The target is a BON domain-containing protein from Planctomycetia.

Target sequence: MQTRTLRRESLVNDDAAVSQLVDARAALQSSNIYVLRKLQVDREGSGIVLRGHVESFYHKQLAQELVRAAVEGVEVLNSLQVVYTPKSDYLTGTR

Starting 84-residue minibinder: YIEQVEELIRRAEEEEKHSPIPSASLLKEIVDLVEEIKRASGSKMVDIFARVLRSMVKQGKNYHGNNILALENLLELLRDLASQ

A model of the two together, with the target as the first chain:
């Protein structure tokens, strides 16, 4: 006998969703990398979405893998934006 | 391991002068060393680091800038472990 997941059950599942969000946020807060501690973690459908700005693709992937390690079996959508530091010193002088 | 990671960083910085993309041999050495360190350390943080590296390679984002940042972070982790 299969049970169906209803929309009302998704609302009843708020405790599981909150626990997953708490675990994901704790994983990022434990990092020694400041920018990772400031990222937003939200519910996105059946998964988790990461939002915010990071300074490199390395940091983008690190945030994702920290969260994946903390909440196994949950899809993680990485919506972090990489804000590249421009090479402003390249030819900004007088020439 | 610390000296080996330092050497890879130096080689990456030298290659970066000419290309943002690592040579196949350098990338292989980085991946191989990280996997060796993961197996030797048993550290959860090194395991997560190895997963990040593999993800960057799979997504074609293993530019020198990303690799150097990753290796510098690994170097910090290794120094903490070596202080035992």
């Amino acid at each position: 006998m299969q049970t169906r997941t209803l929309r009302r059950e998704s609302l009843v599942n708020d405790d599981a969703a909150v626990s997953q969000l708490v675990d994901a946020r704790a994983a990022l807060q434990s990092s020694n990398i400041y920018v990772l501690r400031k990222l937003q973690v939200d519910r996105e459908g059946s998964g988790i979405v990461l939002r915010g700005h990071v300074e490199s693709f390395y940091h983008k992937q690190l945030a994702q893998e920290l969260v994946r390690a903390a909440v196994e079996g949950v899809e993680v959508l990485n919506s972090l934006q990489v804000v590249y530091t421009p090479k402003s010193d390249y030819l900004t002088g007088t020439r | 391991y610390i000296e080996q990671v330092e050497e890879l960083i130096r080689r990456a910085e030298e290659e970066e002068k000419h290309s943002p993309i690592p040579s196949a041999s350098l990338l292989k050495e980085i991946v191989d060393l990280v996997e060796e360190i993961k197996r030797a350390s048993g550290s959860k943080m090194v395991d997560i680091f190895a997963r990040v590296l593999r993800s960057m390679v799979k997504q074609g984002k293993n530019y020198h800038g990303n690799n150097i940042l990753a290796l510098e972070n690994l170097l910090e982790l290794l120094r903490d472990l070596a202080s035992q």

The site is a mostly helical stretch of the target, including aromatic F57 and Y58, polar Q61, acidic E65 and nonpolar L62, L66 and A69. Every structure and outcome here is computed, and none has been checked by experiment. Each mutant is made from, and compared with, the best binder so far, called the incumbent.

## Mutant 1

What does F49K/R51K/Q59V/L69S do to the starting binder?

Prediction: It binds far more weakly, with no reliable pose. Binder F49 and L69 lay against target Y58, Q59 touched target F57, and R51 paired with target E65. Stripping nonpolar cover from Y58 may contribute.

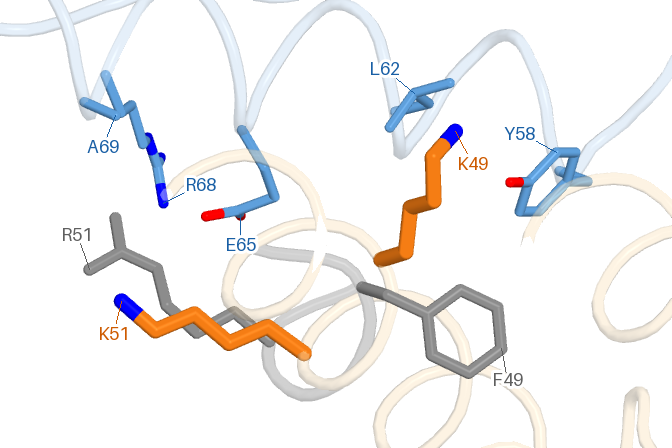
R51K and F49K near target Y58, L62 and E65, with old side chains gray, new ones orange and target residues blue. Only one of the repeated predictions is pictured each time, with dashes for its possible hydrogen bonds; the discussion ignores those that don't recur across predictions.

## Mutant 2

How does F49Q/Q59E/N66D fare?

Prediction: The modelled interface is about as good, so the incumbent stays. Binder Q49 trades ring packing for a hydrogen bond to target Y58. Binder E59 still touches target F57, and D66 hydrogen-bonds to the backbone of both aromatics. Polar contacts apparently compensate.

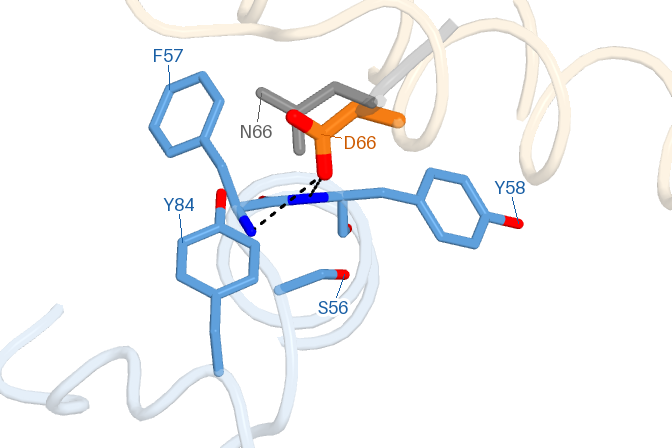
N66D near target S56, F57 and Y58.

## Mutant 3

What follows from S55R/A70T/N73D, spanning helices 3 and 4?

Prediction: The modelled interface improves, making this the incumbent. The pose shifts, and binder R55 takes over the salt bridge to target E65 from R51, despite the nearby positive target R68. Binder D73 hydrogen-bonds to the backbone of target Y58, where N73 bonded to its side chain. Binder T70 loses contact, while E76 and L77 join the packing around that ring. No single mutation can be credited.

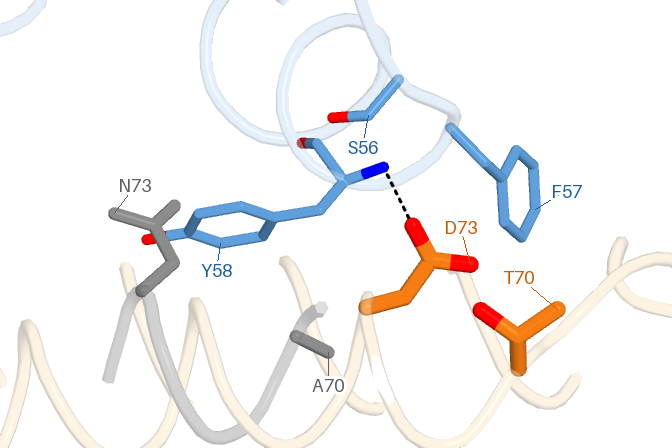
N73D and A70T near target F57 and Y58, with the old binder laid onto the new pose.

## Mutant 4

What is the effect of V52I/E76K/D80N?

Prediction: Binding is expected to be much weaker. Binder I52 keeps valine's neighbors, target Y58, Q61, L62 and E65. Binder K76 loses a hydrogen bond to target S56, and N80 still bonds to Y58 but stops packing against it. Isoleucine may crowd its spot, though these modest changes hardly explain the drop.

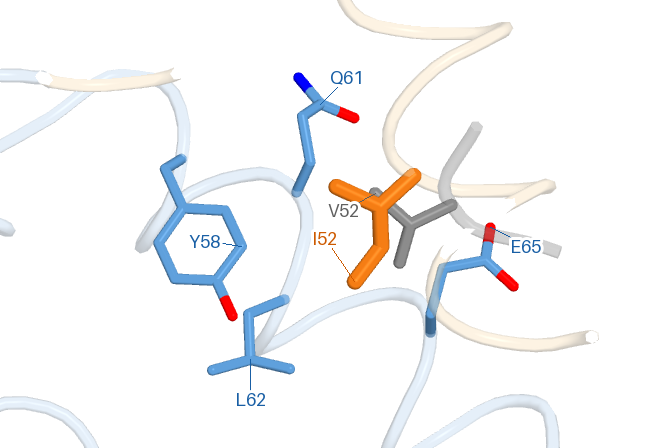
V52I among target Y58, Q61, L62 and E65.

## Mutant 5

Where does M56G/D73Y/L77A/D80N lead?

Prediction: The modelled interface deteriorates sharply. In a shifted pose, binder G56 and A77 no longer reach target Y58, and N80 loses its hydrogen bond to it. Binder Y73 gives up the backbone bond for contacts with target I33, H59 and L62. These seem a poor exchange for enclosing Y58.

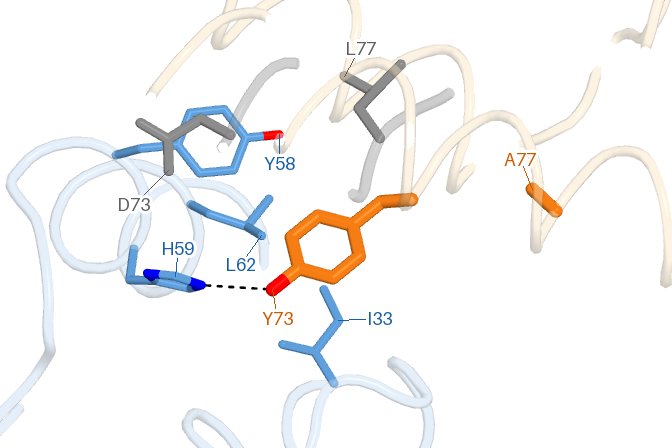
D73Y and L77A near target I33, Y58, H59 and L62, with the old binder laid onto the new pose.

## Mutant 6

What happens with I48N/R51K/R55K/E76I?

Prediction: Binding weakens greatly, and no dependable pose emerges. Binder I48 rested on target E65 and A69, both arginines touched E65, and E76 hydrogen-bonded to target S56. Polar asparagine may suit the surface around A69 poorly.

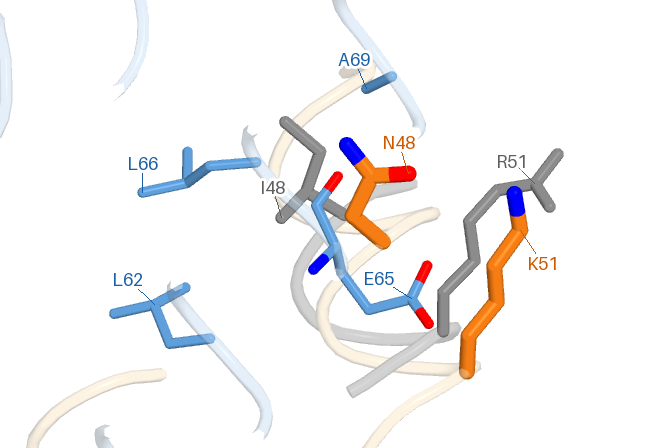
I48N and R51K near target E65, L66 and A69, laid onto the incumbent's pose.

## Mutant 7

How does G60M/N66H/E76K compare?

Prediction: This mutant is predicted to bind more tightly and becomes the incumbent. Binder loop residues M60 and H66 make no lasting contact. Binder K76 replaces the hydrogen bond to target S56 with packing along target S56, Y58 and H59. That may help, but E76K also appeared in mutant 4 and is never tested alone.

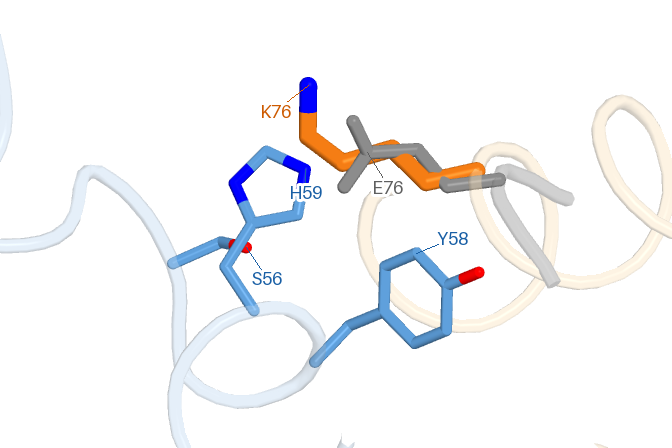
E76K beside target S56, Y58 and H59.

## Mutant 8

What comes of I48G/V52K/M56I/K76D?

Prediction: The modelled interface is far poorer, and the binder's placement is uncertain. Binder I48, V52 and M56 formed a nonpolar ridge on helix 3, running from target A69 to F57. Removing one side chain and charging another probably breaks that ridge.

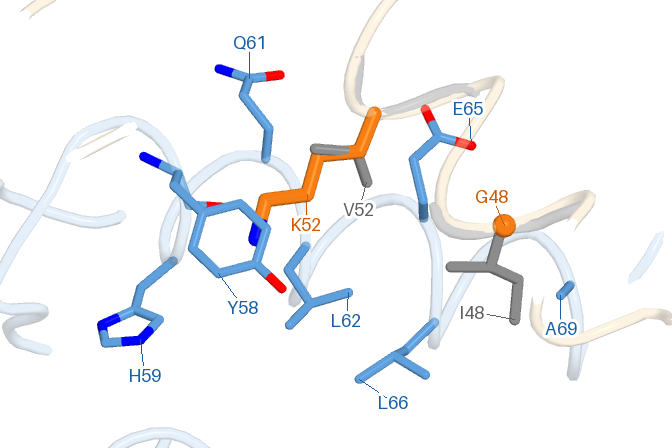
V52K and I48G near target Y58, L62, E65 and A69, laid onto the incumbent's pose.

## Mutant 9

And F49W/V52K/K76E?

Prediction: Much weaker binding is expected, with no settled pose. Binder F49 and V52 both pressed on target L62. Lysine probably fits the enclosed position 52 badly, although bulky tryptophan could also interfere.

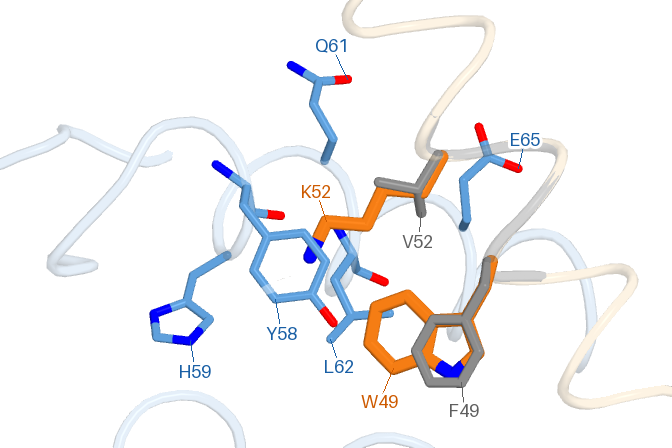
V52K and F49W near target Y58, Q61 and L62, laid onto the incumbent's pose.

## Mutant 10

What does M45Q/I68L/K76Q bring?

Prediction: Binding is essentially unchanged, and the incumbent remains. Binder Q45 lets go of target L66, while L68 settles on target F57, which isoleucine only grazed. Binder Q76 hydrogen-bonds to target S56 and still touches Y58, suggesting that position 76 needs no positive charge.

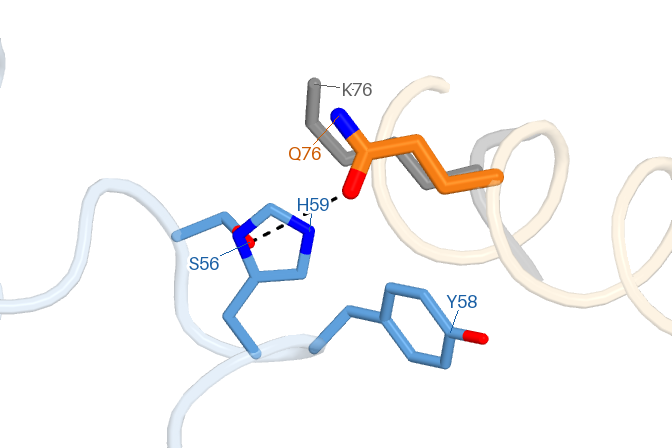
K76Q beside target S56, Y58 and H59.

## Mutant 11

How does the binder respond to R55S/K76E/L77I?

Prediction: The modelled interface holds level, leaving the incumbent in place. Binder S55 gives up the salt bridge to target E65 but hydrogen-bonds to target Q61 and avoids the like charge of target R68. Binder E76 bonds to target H59, and I77 keeps touching target Y58. The salt bridge appears replaceable.

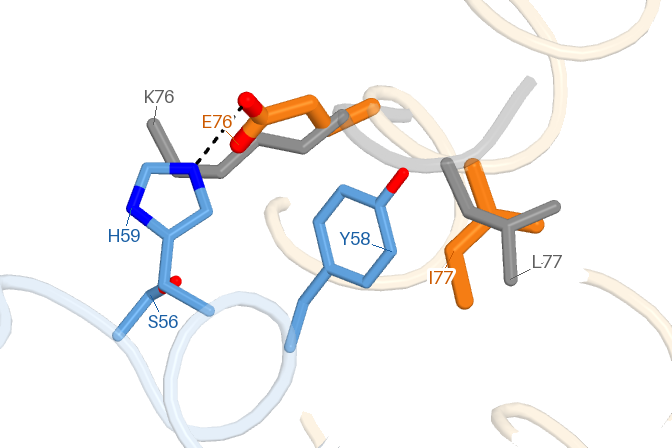
K76E and L77I near target S56, Y58 and H59.

## Mutant 12

What results from F49A/R55A/L69K?

Prediction: The binder is expected to hold far more weakly. Its A49 loses target L62, K69 loses target F57, and A55 keeps only target Q61. The pose moves, and binder D73 loses its bond to the target's Y58 backbone. Thinner nonpolar packing plausibly contributes.

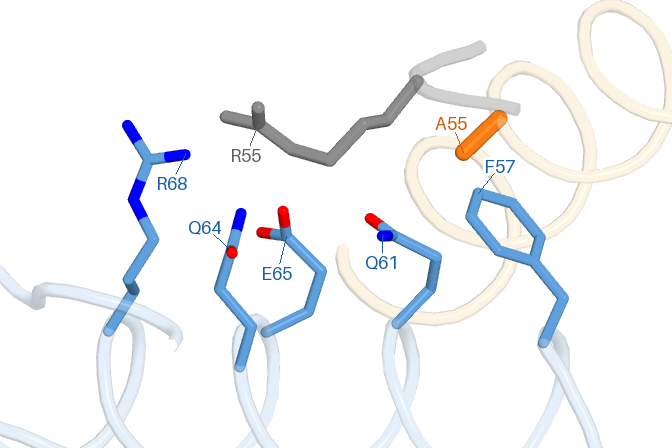
R55A near target Q61, E65 and R68.

## Mutant 13

What about R55N/Q59S/D80M?

Prediction: The modelled interface deteriorates markedly. Binder N55 hydrogen-bonds to target Q61 and E65, and S59 still touches target F57. However, binder M80 cannot replace aspartate's bond to target Y58, and D73 loses both its backbone bonds as the pose shifts. Losing these polar anchors may be the cause.

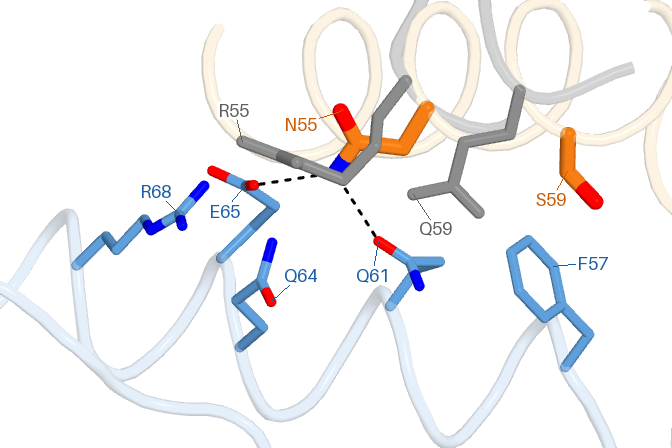
R55N and Q59S near target F57, Q61 and E65.

## Mutant 14

How does Q59N/D73H/K76E/D80E turn out?

Prediction: Binding falls off steeply, with no trustworthy pose. Binder D73 had accepted hydrogen bonds from the backbone of target F57 and Y58, and D80 had bonded to the tyrosine's side chain. Larger residues may miss that geometry, whereas K76E was tolerated in mutant 11.

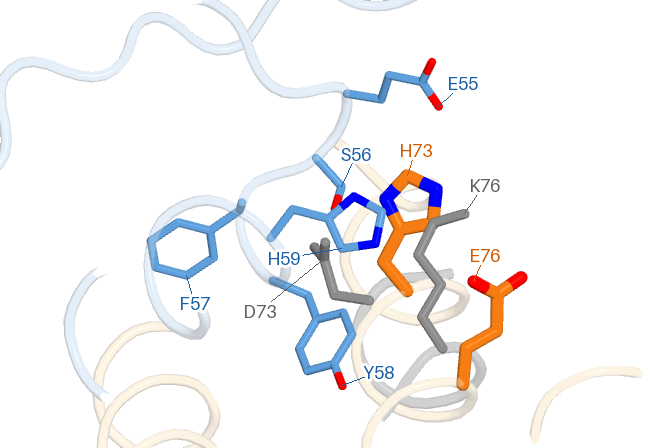
D73H and K76E near target F57, Y58 and H59, laid onto the incumbent's pose.

## Mutant 15

What does Q59E/E72D/L77N do?

Prediction: This one binds much more weakly and finds no convincing pose. Binder E72 formed a salt bridge with target K87, and L77 lay against target Y58. Since Q59E was tolerated in mutant 2, the shorter acid or the polar replacement for leucine seems likelier to be responsible.

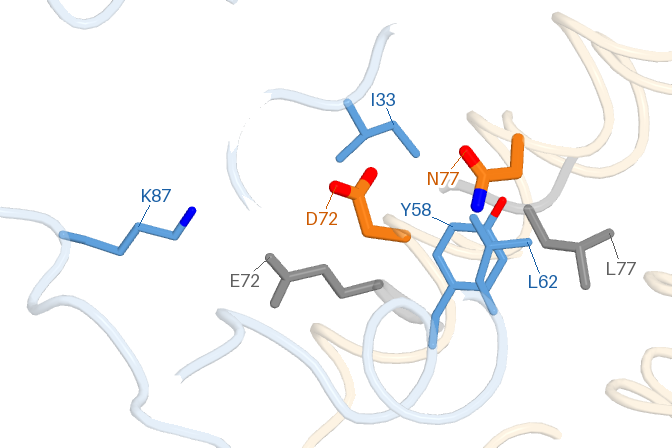
L77N and E72D near target Y58, L62 and K87, laid onto the incumbent's pose.

## Mutant 16

Where does I48F/R51K/E72L/L77I stand?

Prediction: A large loss of binding is expected, and the pose is unresolved. Binder I48 fitted against target E65, L66 and A69, where a ring may be too bulky. Binder R51 touched E65, and L72 cannot pair with target K87. Only L77I has been tolerated elsewhere.

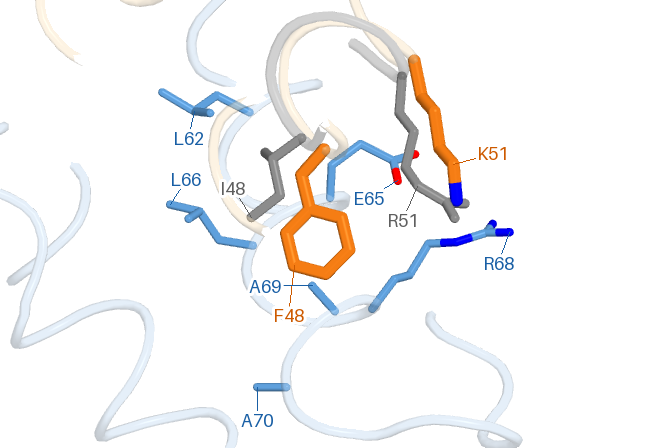
I48F and R51K near target E65, L66 and A69, laid onto the incumbent's pose.

## Mutant 17

What is the outcome of L27S/F49Y/Q59H/M60G?

Prediction: The modelled interface improves, and this becomes the incumbent. Binder S27, in helix 2, makes no steady contact. Binder Y49 only brushes target Y58 and L62, while H59 and the restored G60 graze target F57. Binder I68 now packs against F57, but the contacts do not clearly explain the gain.

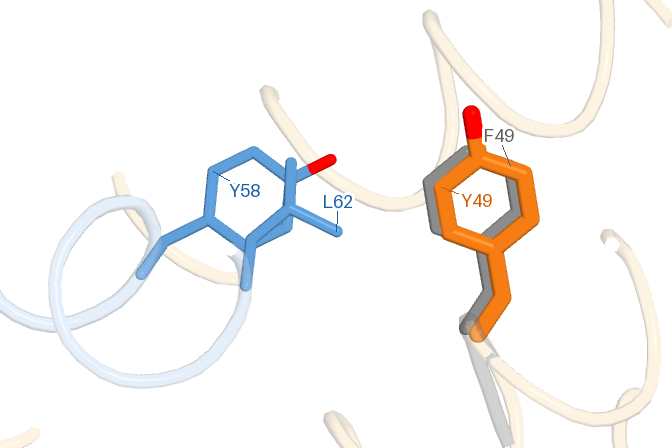
F49Y near target Y58 and L62.

## What the target wants

Mutant 17 is the best design overall, predicted to bind far more tightly than the start, with a confidently modelled interface. It carries L27S/F49Y/S55R/Q59H/N66H/A70T/N73D/E76K.

Final sequence: YIEQVEELIRRAEEEEKHSPIPSASLSKEIVDLVEEIKRASGSKMVDIYARVLRRMVKHGKNYHGHNILTLEDLLKLLRDLASQ

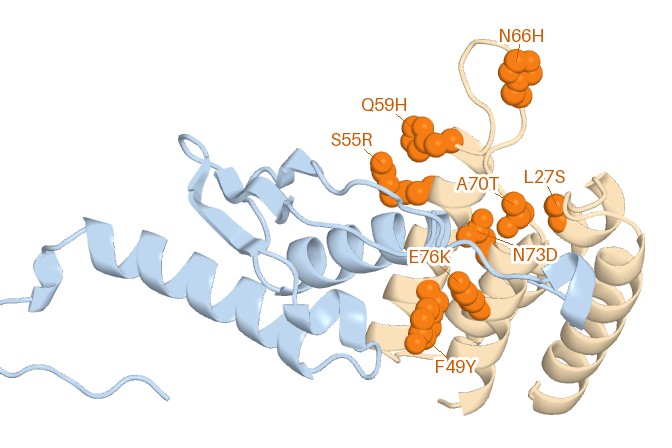
The final complex, with the target pale blue, the binder pale orange and side chains that differ from the start as orange spheres.

Because the mutations came in groups, preferences at single positions are inferences. The predictions favor a nonpolar ridge of binder I48, V52 and M56 along the target's helix, with its protruding aromatics enclosed: binder I68 and L69 on target F57, and leucine or isoleucine at binder 77 on target Y58. They also favor short acids at binder 73 and 80, bonding to the backbone of those aromatics and the Y58 side chain, respectively.

Binder 55 accepts arginine or serine facing target Q61, and binder 76 accepts lysine, glutamine or glutamate. The predictions argue against charge, added bulk or gaps in the ridge, and against replacing either aspartate. Binder R51 and E72 are also worth keeping, since every mutant that changes them is predicted to bind far more weakly.